Redesigning a minibinder against Leuconostoc acylphosphatase

The starting design is a 92-residue minibinder that lays its second helix and fourth strand against the β-sheet of Leuconostoc acylphosphatase. Every structure and effect described here is computed, and none comes from a binding measurement.

Target sequence: MIKSYQINVIGRVQGVGFRWYTKQAADKHHIVGWVKNELDGSVTIAAQGDAENMAVFLHDIATGPGFYSQVDGVTKKIIATFNANNFAIR

Starting binder: DERRLRREIRRRLRRALRRGRLSSFQEVVRLLSEIRRLIRRSGPLRSRLVIRAGDATIRIERADDDDDDDFDRLQVTFTVGGQTYTKEFRRR

In silico complex, binder last:
């Protein structure tokens, strides 16, 4: 079953390698979509993939890469499926 | 206390509904961030909270099965206009 989400991540998540971590996690779990820094300091993700892979991906996002990063909260919303063949940093 | 928290959340929710601010993901994210800040100022939650206004419902509860009250992970489920948003965060 394919799941598609728009996701927002708050915390110390910009300037700490979070977008690259997100792409690594997405590629590992076969998630397509994109990740983007927002002007308010948060990070927004569009993610689509199989339900089982999505669950592991979301866990990785909530955990974060460690070090100086800190994920303080994750919001998600179901969105319509979209057409993508990779996961891009925007 | 929880009664004050409920009142403040309901006030924010009603304001957002009146202004039509809940039509975009980013506006909902902003509302949920305000709610997170209110929750963090209120102290530990003893029970789950359900706040309703119009067609919107906010449910706040612990996100894990563990009874460790010192390390609260919370889940907020927000429904409005047939859409469902889920936010998880640590209260501290």
């Amino acid at each position: 079953m394919i799941k598609s989400y728009q996701i927002n991540v708050i915390g110390r998540v910009q300037g700490v390698g979070f977008r690259w971590y997100t792409k690594q996690a997405a590629d590992k779990h076969h998630i397509v979509g994109w990740v983007k820094n927002e002007l308010d300091g948060s990070v927004t993700i569009a993610a689509q993939g199989d339900a089982e892979n999505m669950a592991v991906f979301l866990h990785d996002i909530a955990t974060g890469p460690g070090f100086y990063s800190q994920v303080d909260g994750v919001t998600k919303k179901i969105i319509a499926t979209f057409n993508a063949n990779n996961f891009a940093i925007r | 206390d929880e009664r004050r928290l409920r009142r403040e959340i309901r006030r924010r929710l009603r304001r957002a509904l009146r202004r039509g601010r809940l039509s975009s993901f980013q506006e909902v994210v902003r509302l949920l961030s305000e709610i997170r800040r209110l929750i963090r100022r209120s102290g530990p939650l003893r029970s789950r909270l359900v706040i309703r206004a119009g067609d919107a419902t906010i449910r706040i509860e612990r996100a894990d099965d563990d009874d460790d009250d010192d390390f609260d992970r919370l889940q907020v489920t927000f429904t409005v206009g047939g859409q469902t948003y889920t936010k998880e965060f640590r209260r501290r």

On the binder's helix, Phe25 rests against the target's Gln6, Ile7, Asn8 and Lys77. Binder residues Gln26, Val29 and Arg36 meet the target's Thr44, Asn8 and Ile10, respectively. On the binder's strand, Thr86 and Glu88 form backbone hydrogen bonds with the target's Lys76 and Val74, while Tyr85 and Lys87 contact its Lys77 and Thr75. Each step swaps binder residues in the template, meaning the best design so far.

The first step combines F25L and E88L, and the modelled interface deteriorates sharply. No reliable pose emerges. Leucine offers the target's Gln6, Ile7, Asn8 and Lys77 less surface than the ring of Phe25, and the strand swap removes a charge beside the target's Val74. Either could be responsible.

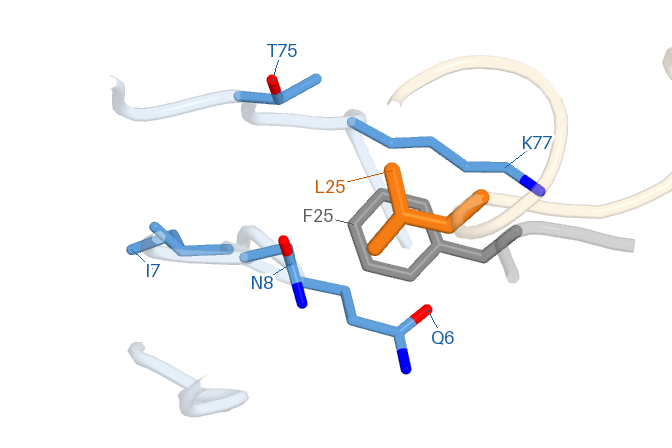
F25L, with the old side chain in gray, the new one in orange, and target residues Gln6, Ile7, Asn8, Thr75 and Lys77 in blue. The close-ups each come from a single predicted structure, whose polar contacts are dashed; only those that persist from model to model count as bonds in the text.

F25A on its own is predicted to weaken binding greatly. The binder no longer has a convincing placement. Alanine keeps only a methyl group where the ring spanned two target strands, which suggests that this contact anchors the helix.

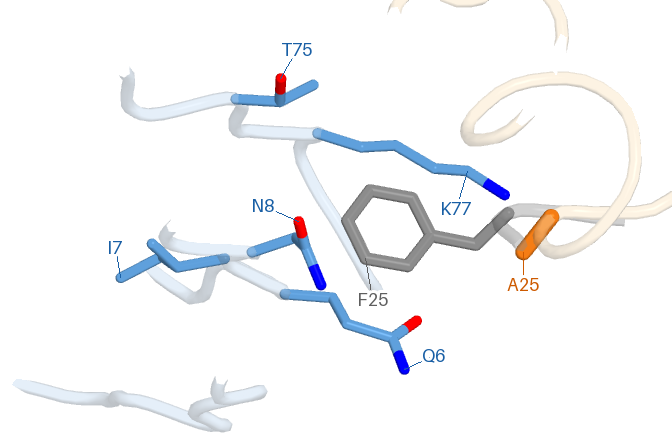
F25A, overlaid on the template's pose, near the target's Gln6, Ile7, Asn8 and Lys77.

With F89Y, the modelled interface deteriorates severely. The binder's Phe89, on the fourth strand, only grazes the target's Asp72 and Gly73, yet adding a hydroxyl leaves the pose uncertain. Those faint contacts do not explain so large an effect.

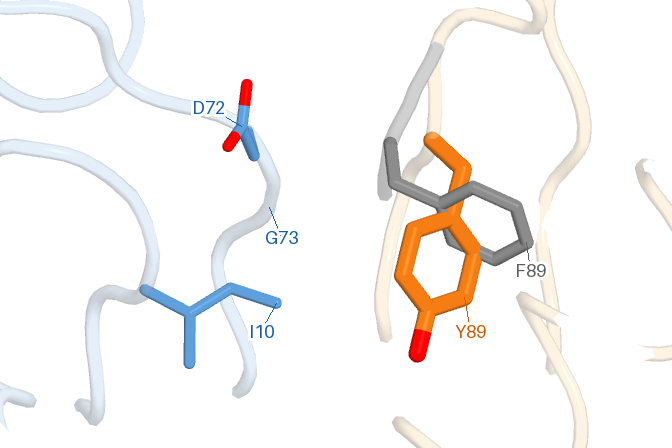
F89Y beside the target's Ile10, Asp72 and Gly73.

Next comes F25Y, which is predicted to weaken binding substantially. Tyrosine retains the ring that lay against the target's Gln6, Ile7, Asn8 and Lys77, but no dependable pose results. Its hydroxyl may lack room or a hydrogen-bonding partner.

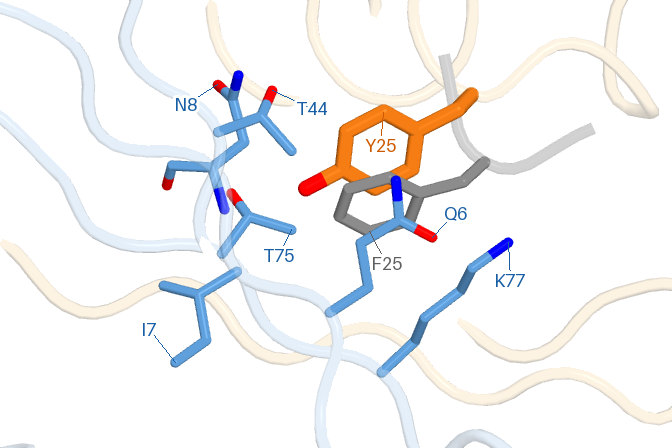
F25Y among the target's Gln6, Ile7, Asn8, Thr44 and Lys77.

Pairing F25T with Q26W makes the modelled interface deteriorate markedly. The docking becomes uncertain. Threonine is much smaller than Phe25, and tryptophan replaces the amide that hydrogen-bonded to the target's Thr44. Losing the ring might suffice, so this says little about position 26.

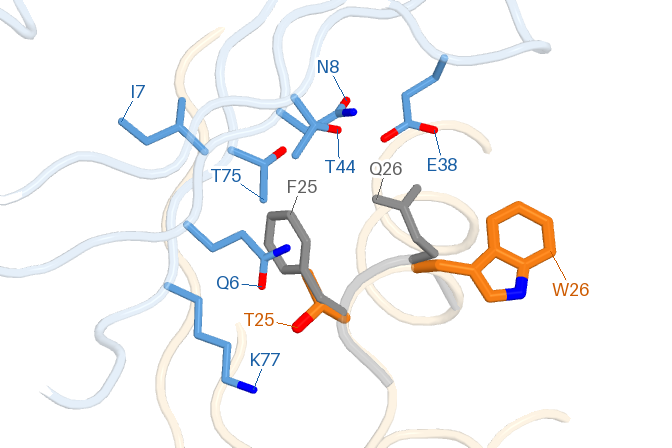
F25T and Q26W, overlaid on the template's pose, with the target's Gln6, Asn8, Glu38, Thr44 and Lys77.

The next swap is T86V, and the modelled interface improves. The backbone hydrogen bond to the target's Lys76 is present before and after, so the contacts reveal no cause. Valine has threonine's shape with a methyl in place of the hydroxyl, and it may steady the pairing strand. Val86 joins the template.

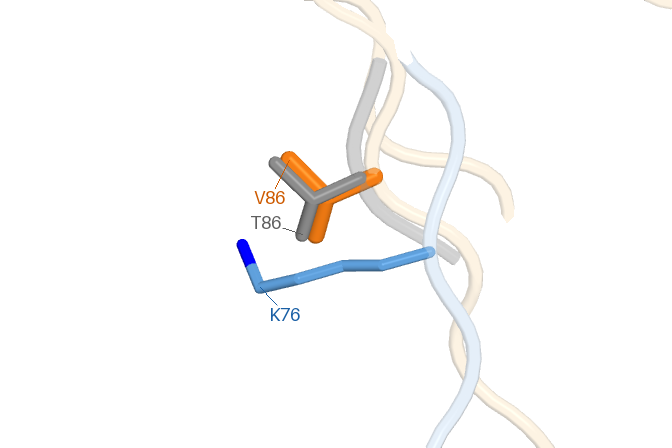
T86V next to the target's Lys76.

Together, Q83F, V86I and F89Y are predicted to weaken binding considerably. In the template, Gln83 touches the target's Lys77 and Val86 pairs with its Lys76, but the variant has no trustworthy pose. F89Y was damaging alone and may account for this result, leaving the other two swaps unjudged.

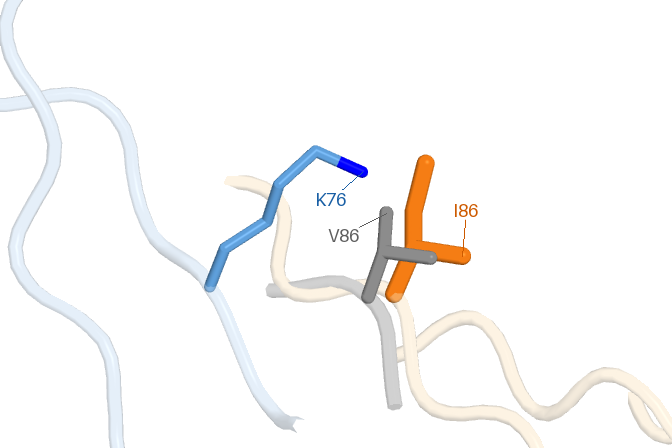
V86I, overlaid on the template's pose, beside the target's Lys76.

Under F25H, the modelled interface deteriorates heavily. Again the binder cannot be placed with confidence. Histidine is aromatic, but its ring is smaller and more polar than phenylalanine's, and probably a poorer cover for the target's Ile7 and the hydrocarbon stem of its Lys77.

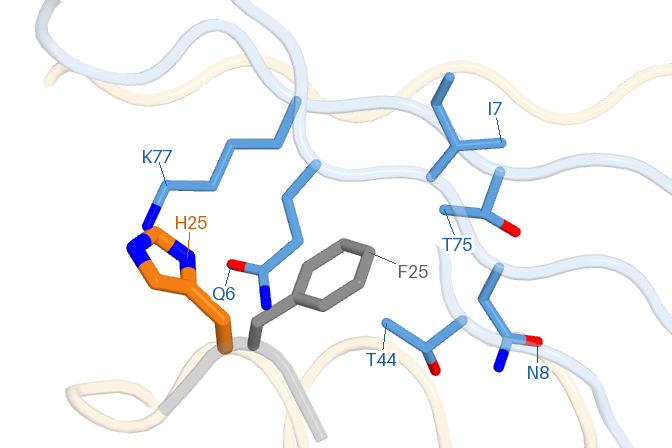
F25H, overlaid on the template's pose, near the target's Gln6, Ile7, Asn8 and Lys77.

R30H and K87H, made together, are predicted to strengthen binding. Neither residue at helix position 30 holds a lasting target contact here. His87 keeps the lysine's packing and hydrogen bond with the target's Thr75 and also reaches Gly73, so a compact ring may suit this flat stretch. The binder's Phe25 and Val29 now touch Thr75 too. Its Gln26 trades a hydrogen bond with the target's Glu38 for one with Asp40, and its Gln83 leaves the target's Lys77. Both swaps are kept, though their shares cannot be separated.

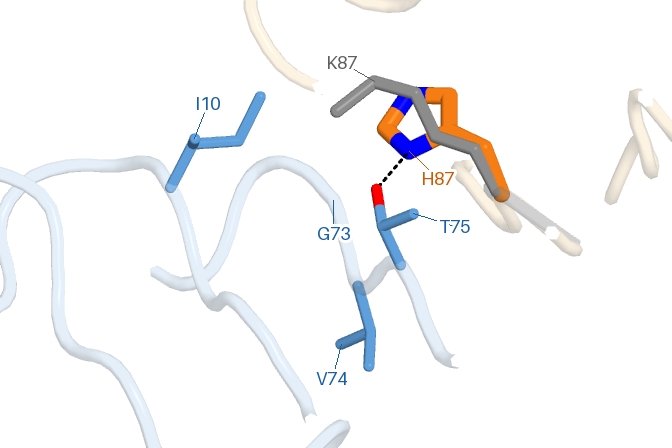
K87H with the target's Ile10, Gly73, Val74 and Thr75.

Three helix swaps follow, V29R, R36N and R40W, and the modelled interface deteriorates drastically. Previously Val29 lay against the target's Asn8 and Thr75, Arg36 against its Ile10, and Arg40 brushed its Asp72. With no credible pose afterward, the loss cannot be assigned to any one swap.

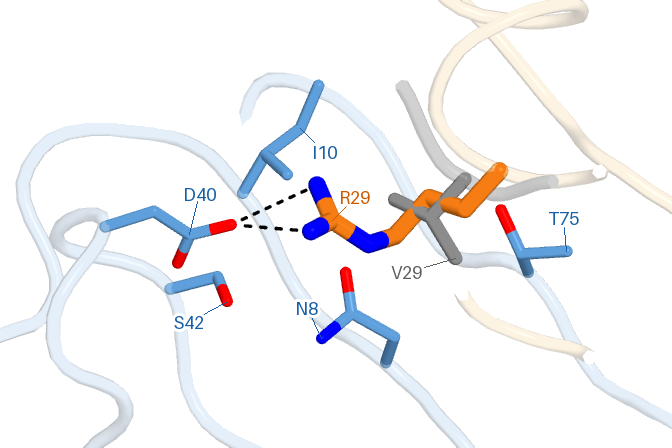
V29R near the target's Asn8, Ile10, Asp40, Ser42 and Thr75.

With D1G, R36N and R91Q, the modelled interface improves. Binder positions 1 and 91 have no sustained target contact in either form. At 36, the shorter asparagine gives up contact with the target's Ile10 and hydrogen-bonds to the backbone of Asp72, as the binder's Arg40 now does. These bonds plausibly secure this end of the helix, although R36N is not tested alone. Meanwhile, the binder's Gln26 loses its bond to the target's Asp40, and His87 its packing against Thr75. All three swaps enter the template.

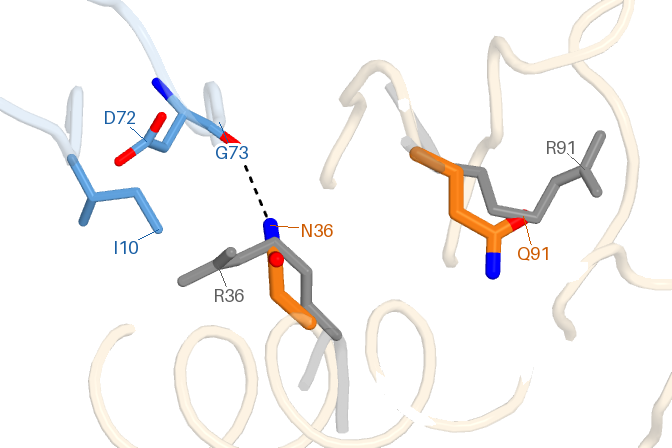
R36N and R91Q, shown with the target's Ile10, Asp72 and Gly73.

V29R, now by itself, is predicted to weaken binding by a wide margin. Arginine still touches the target's Asn8, adds a hydrogen bond to it and forms a salt bridge with the target's Asp40. However, it loses valine's contact with Thr75, and although the binder's His87 regains packing there, Asn36 and Arg40 both release the target's Asp72. The long side chain probably displaces the helix, showing how a new salt bridge can cost more than it brings.

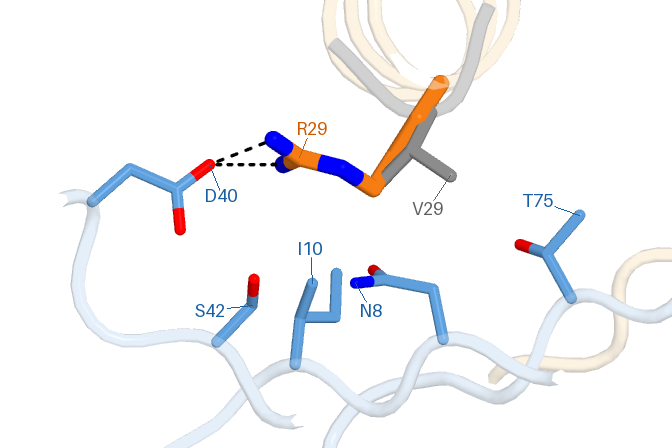
V29R with the target's Asn8, Ile10, Asp40, Ser42 and Thr75.

After Q26R, L32K and R40K, the modelled interface deteriorates steeply. No clear pose remains. The swaps alter Gln26, which bonded to the target's Glu38 and Thr44, Leu32, which skimmed its Thr75, and Arg40, which bonded to its Asp72 backbone. Arginine might seem a match for Glu38, but this combination cannot test that idea.

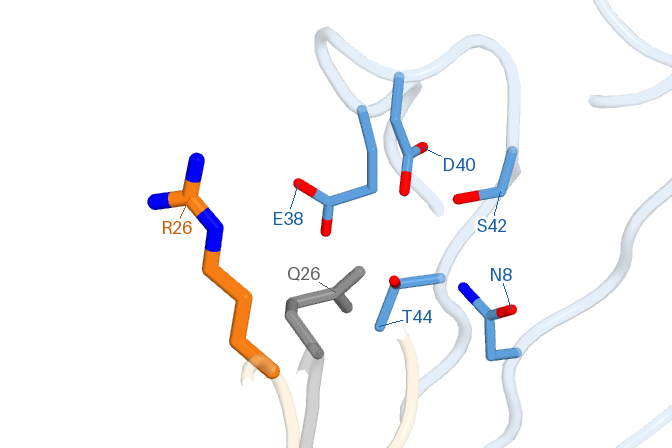
Q26R near the target's Asn8, Glu38, Asp40, Ser42 and Thr44.

The combination of S33A, D64P and D69P is predicted to strengthen binding. Ala33, like the serine, makes only glancing contact with the target's Ile10, and positions 64 and 69 hold no steady contact before or after. Between them, the binder's Asp67 gains a hydrogen bond to the target's His59. The prolines may stiffen this acidic segment and alanine may stabilize the helix, but neither effect is isolated. The template takes all three.

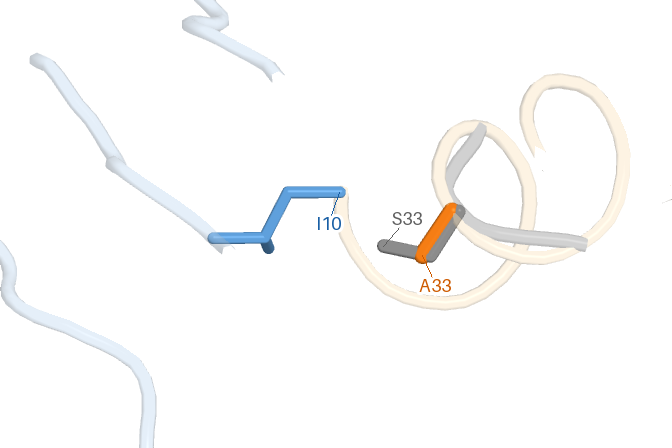
S33A beside the target's Ile10.

When N36K, V86E and E88Y are introduced, the modelled interface deteriorates greatly. Lys36 preserves the bond to the target's Asp72 backbone, and both strand positions keep their backbone pairing. Glu86 adds a salt bridge to the target's Lys76, Tyr88 leans on its Ala62 and Val74, and the binder's His87 gains contacts with Val74 and Thr75. Only Arg40's bond to the target's Asp72 is lost, so the contacts account poorly for the drop.

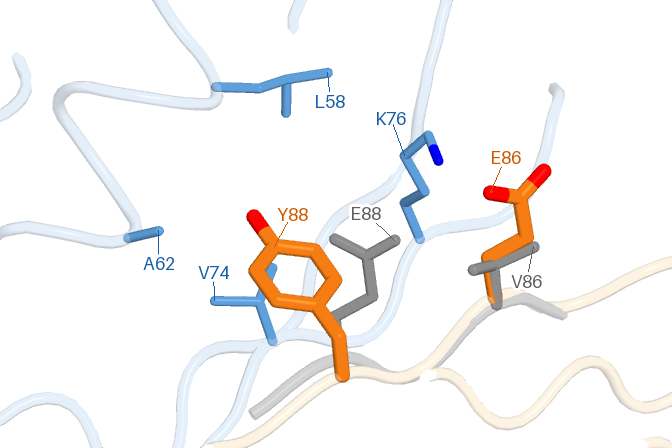
E88Y and V86E with the target's Leu58, Ala62, Val74 and Lys76.

F25W leaves predicted binding essentially unchanged. Tryptophan covers the same target residues as phenylalanine: Gln6, Ile7, Asn8, Thr75 and Lys77. Its broad, mostly nonpolar ring seems to fill the role, but the binder's Gln26 loses packing with the target's Glu38 and its bond to Thr44, and Val29 parts from Thr75. The template keeps Phe25.

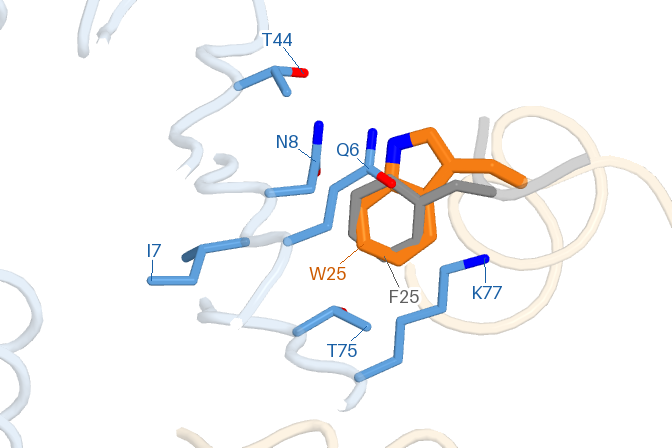
F25W among the target's Gln6, Ile7, Asn8, Thr75 and Lys77.

The best design therefore carries D1G, R30H, S33A, R36N, D64P, D69P, T86V, K87H and R91Q. Its modelled interface is confidently placed and much improved over the start.

Final binder: GERRLRREIRRRLRRALRRGRLSSFQEVVHLLAEINRLIRRSGPLRSRLVIRAGDATIRIERAPDDDDPDFDRLQVTFTVGGQTYVHEFRQR

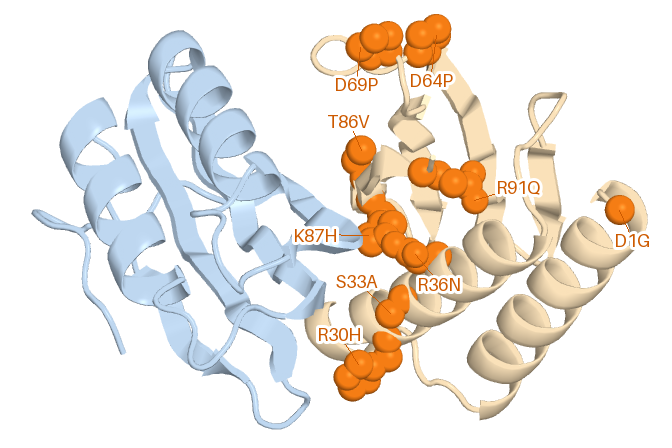
The final complex, with the target in pale blue, the binder in pale orange and the changed side chains as orange spheres.

Against this target, the predictions favor a large, mostly nonpolar ring at binder position 25, either phenylalanine or tryptophan, and a compact hydrophobic residue at 29, over the target's Asn8 and Thr75. The best model surrounds these with hydrogen bonds from the binder: Gln26 to the target's Thr44, His30 to Asp40, Asn36 and Arg40 to the Asp72 backbone, and Asp67 to His59. Most of these are not tested singly. The binder's fourth strand pairs with the target's Lys76 and Val74 through the backbone at 86 and 88, with valine preferred to threonine at 86, His87 against the target's Thr75, and Gln83 and Tyr85 against its Lys77. The predictions disfavor small residues, histidine or tyrosine at 25, arginine at 29 and tyrosine at 89, and they give no reason to add salt bridges at the expense of existing contacts.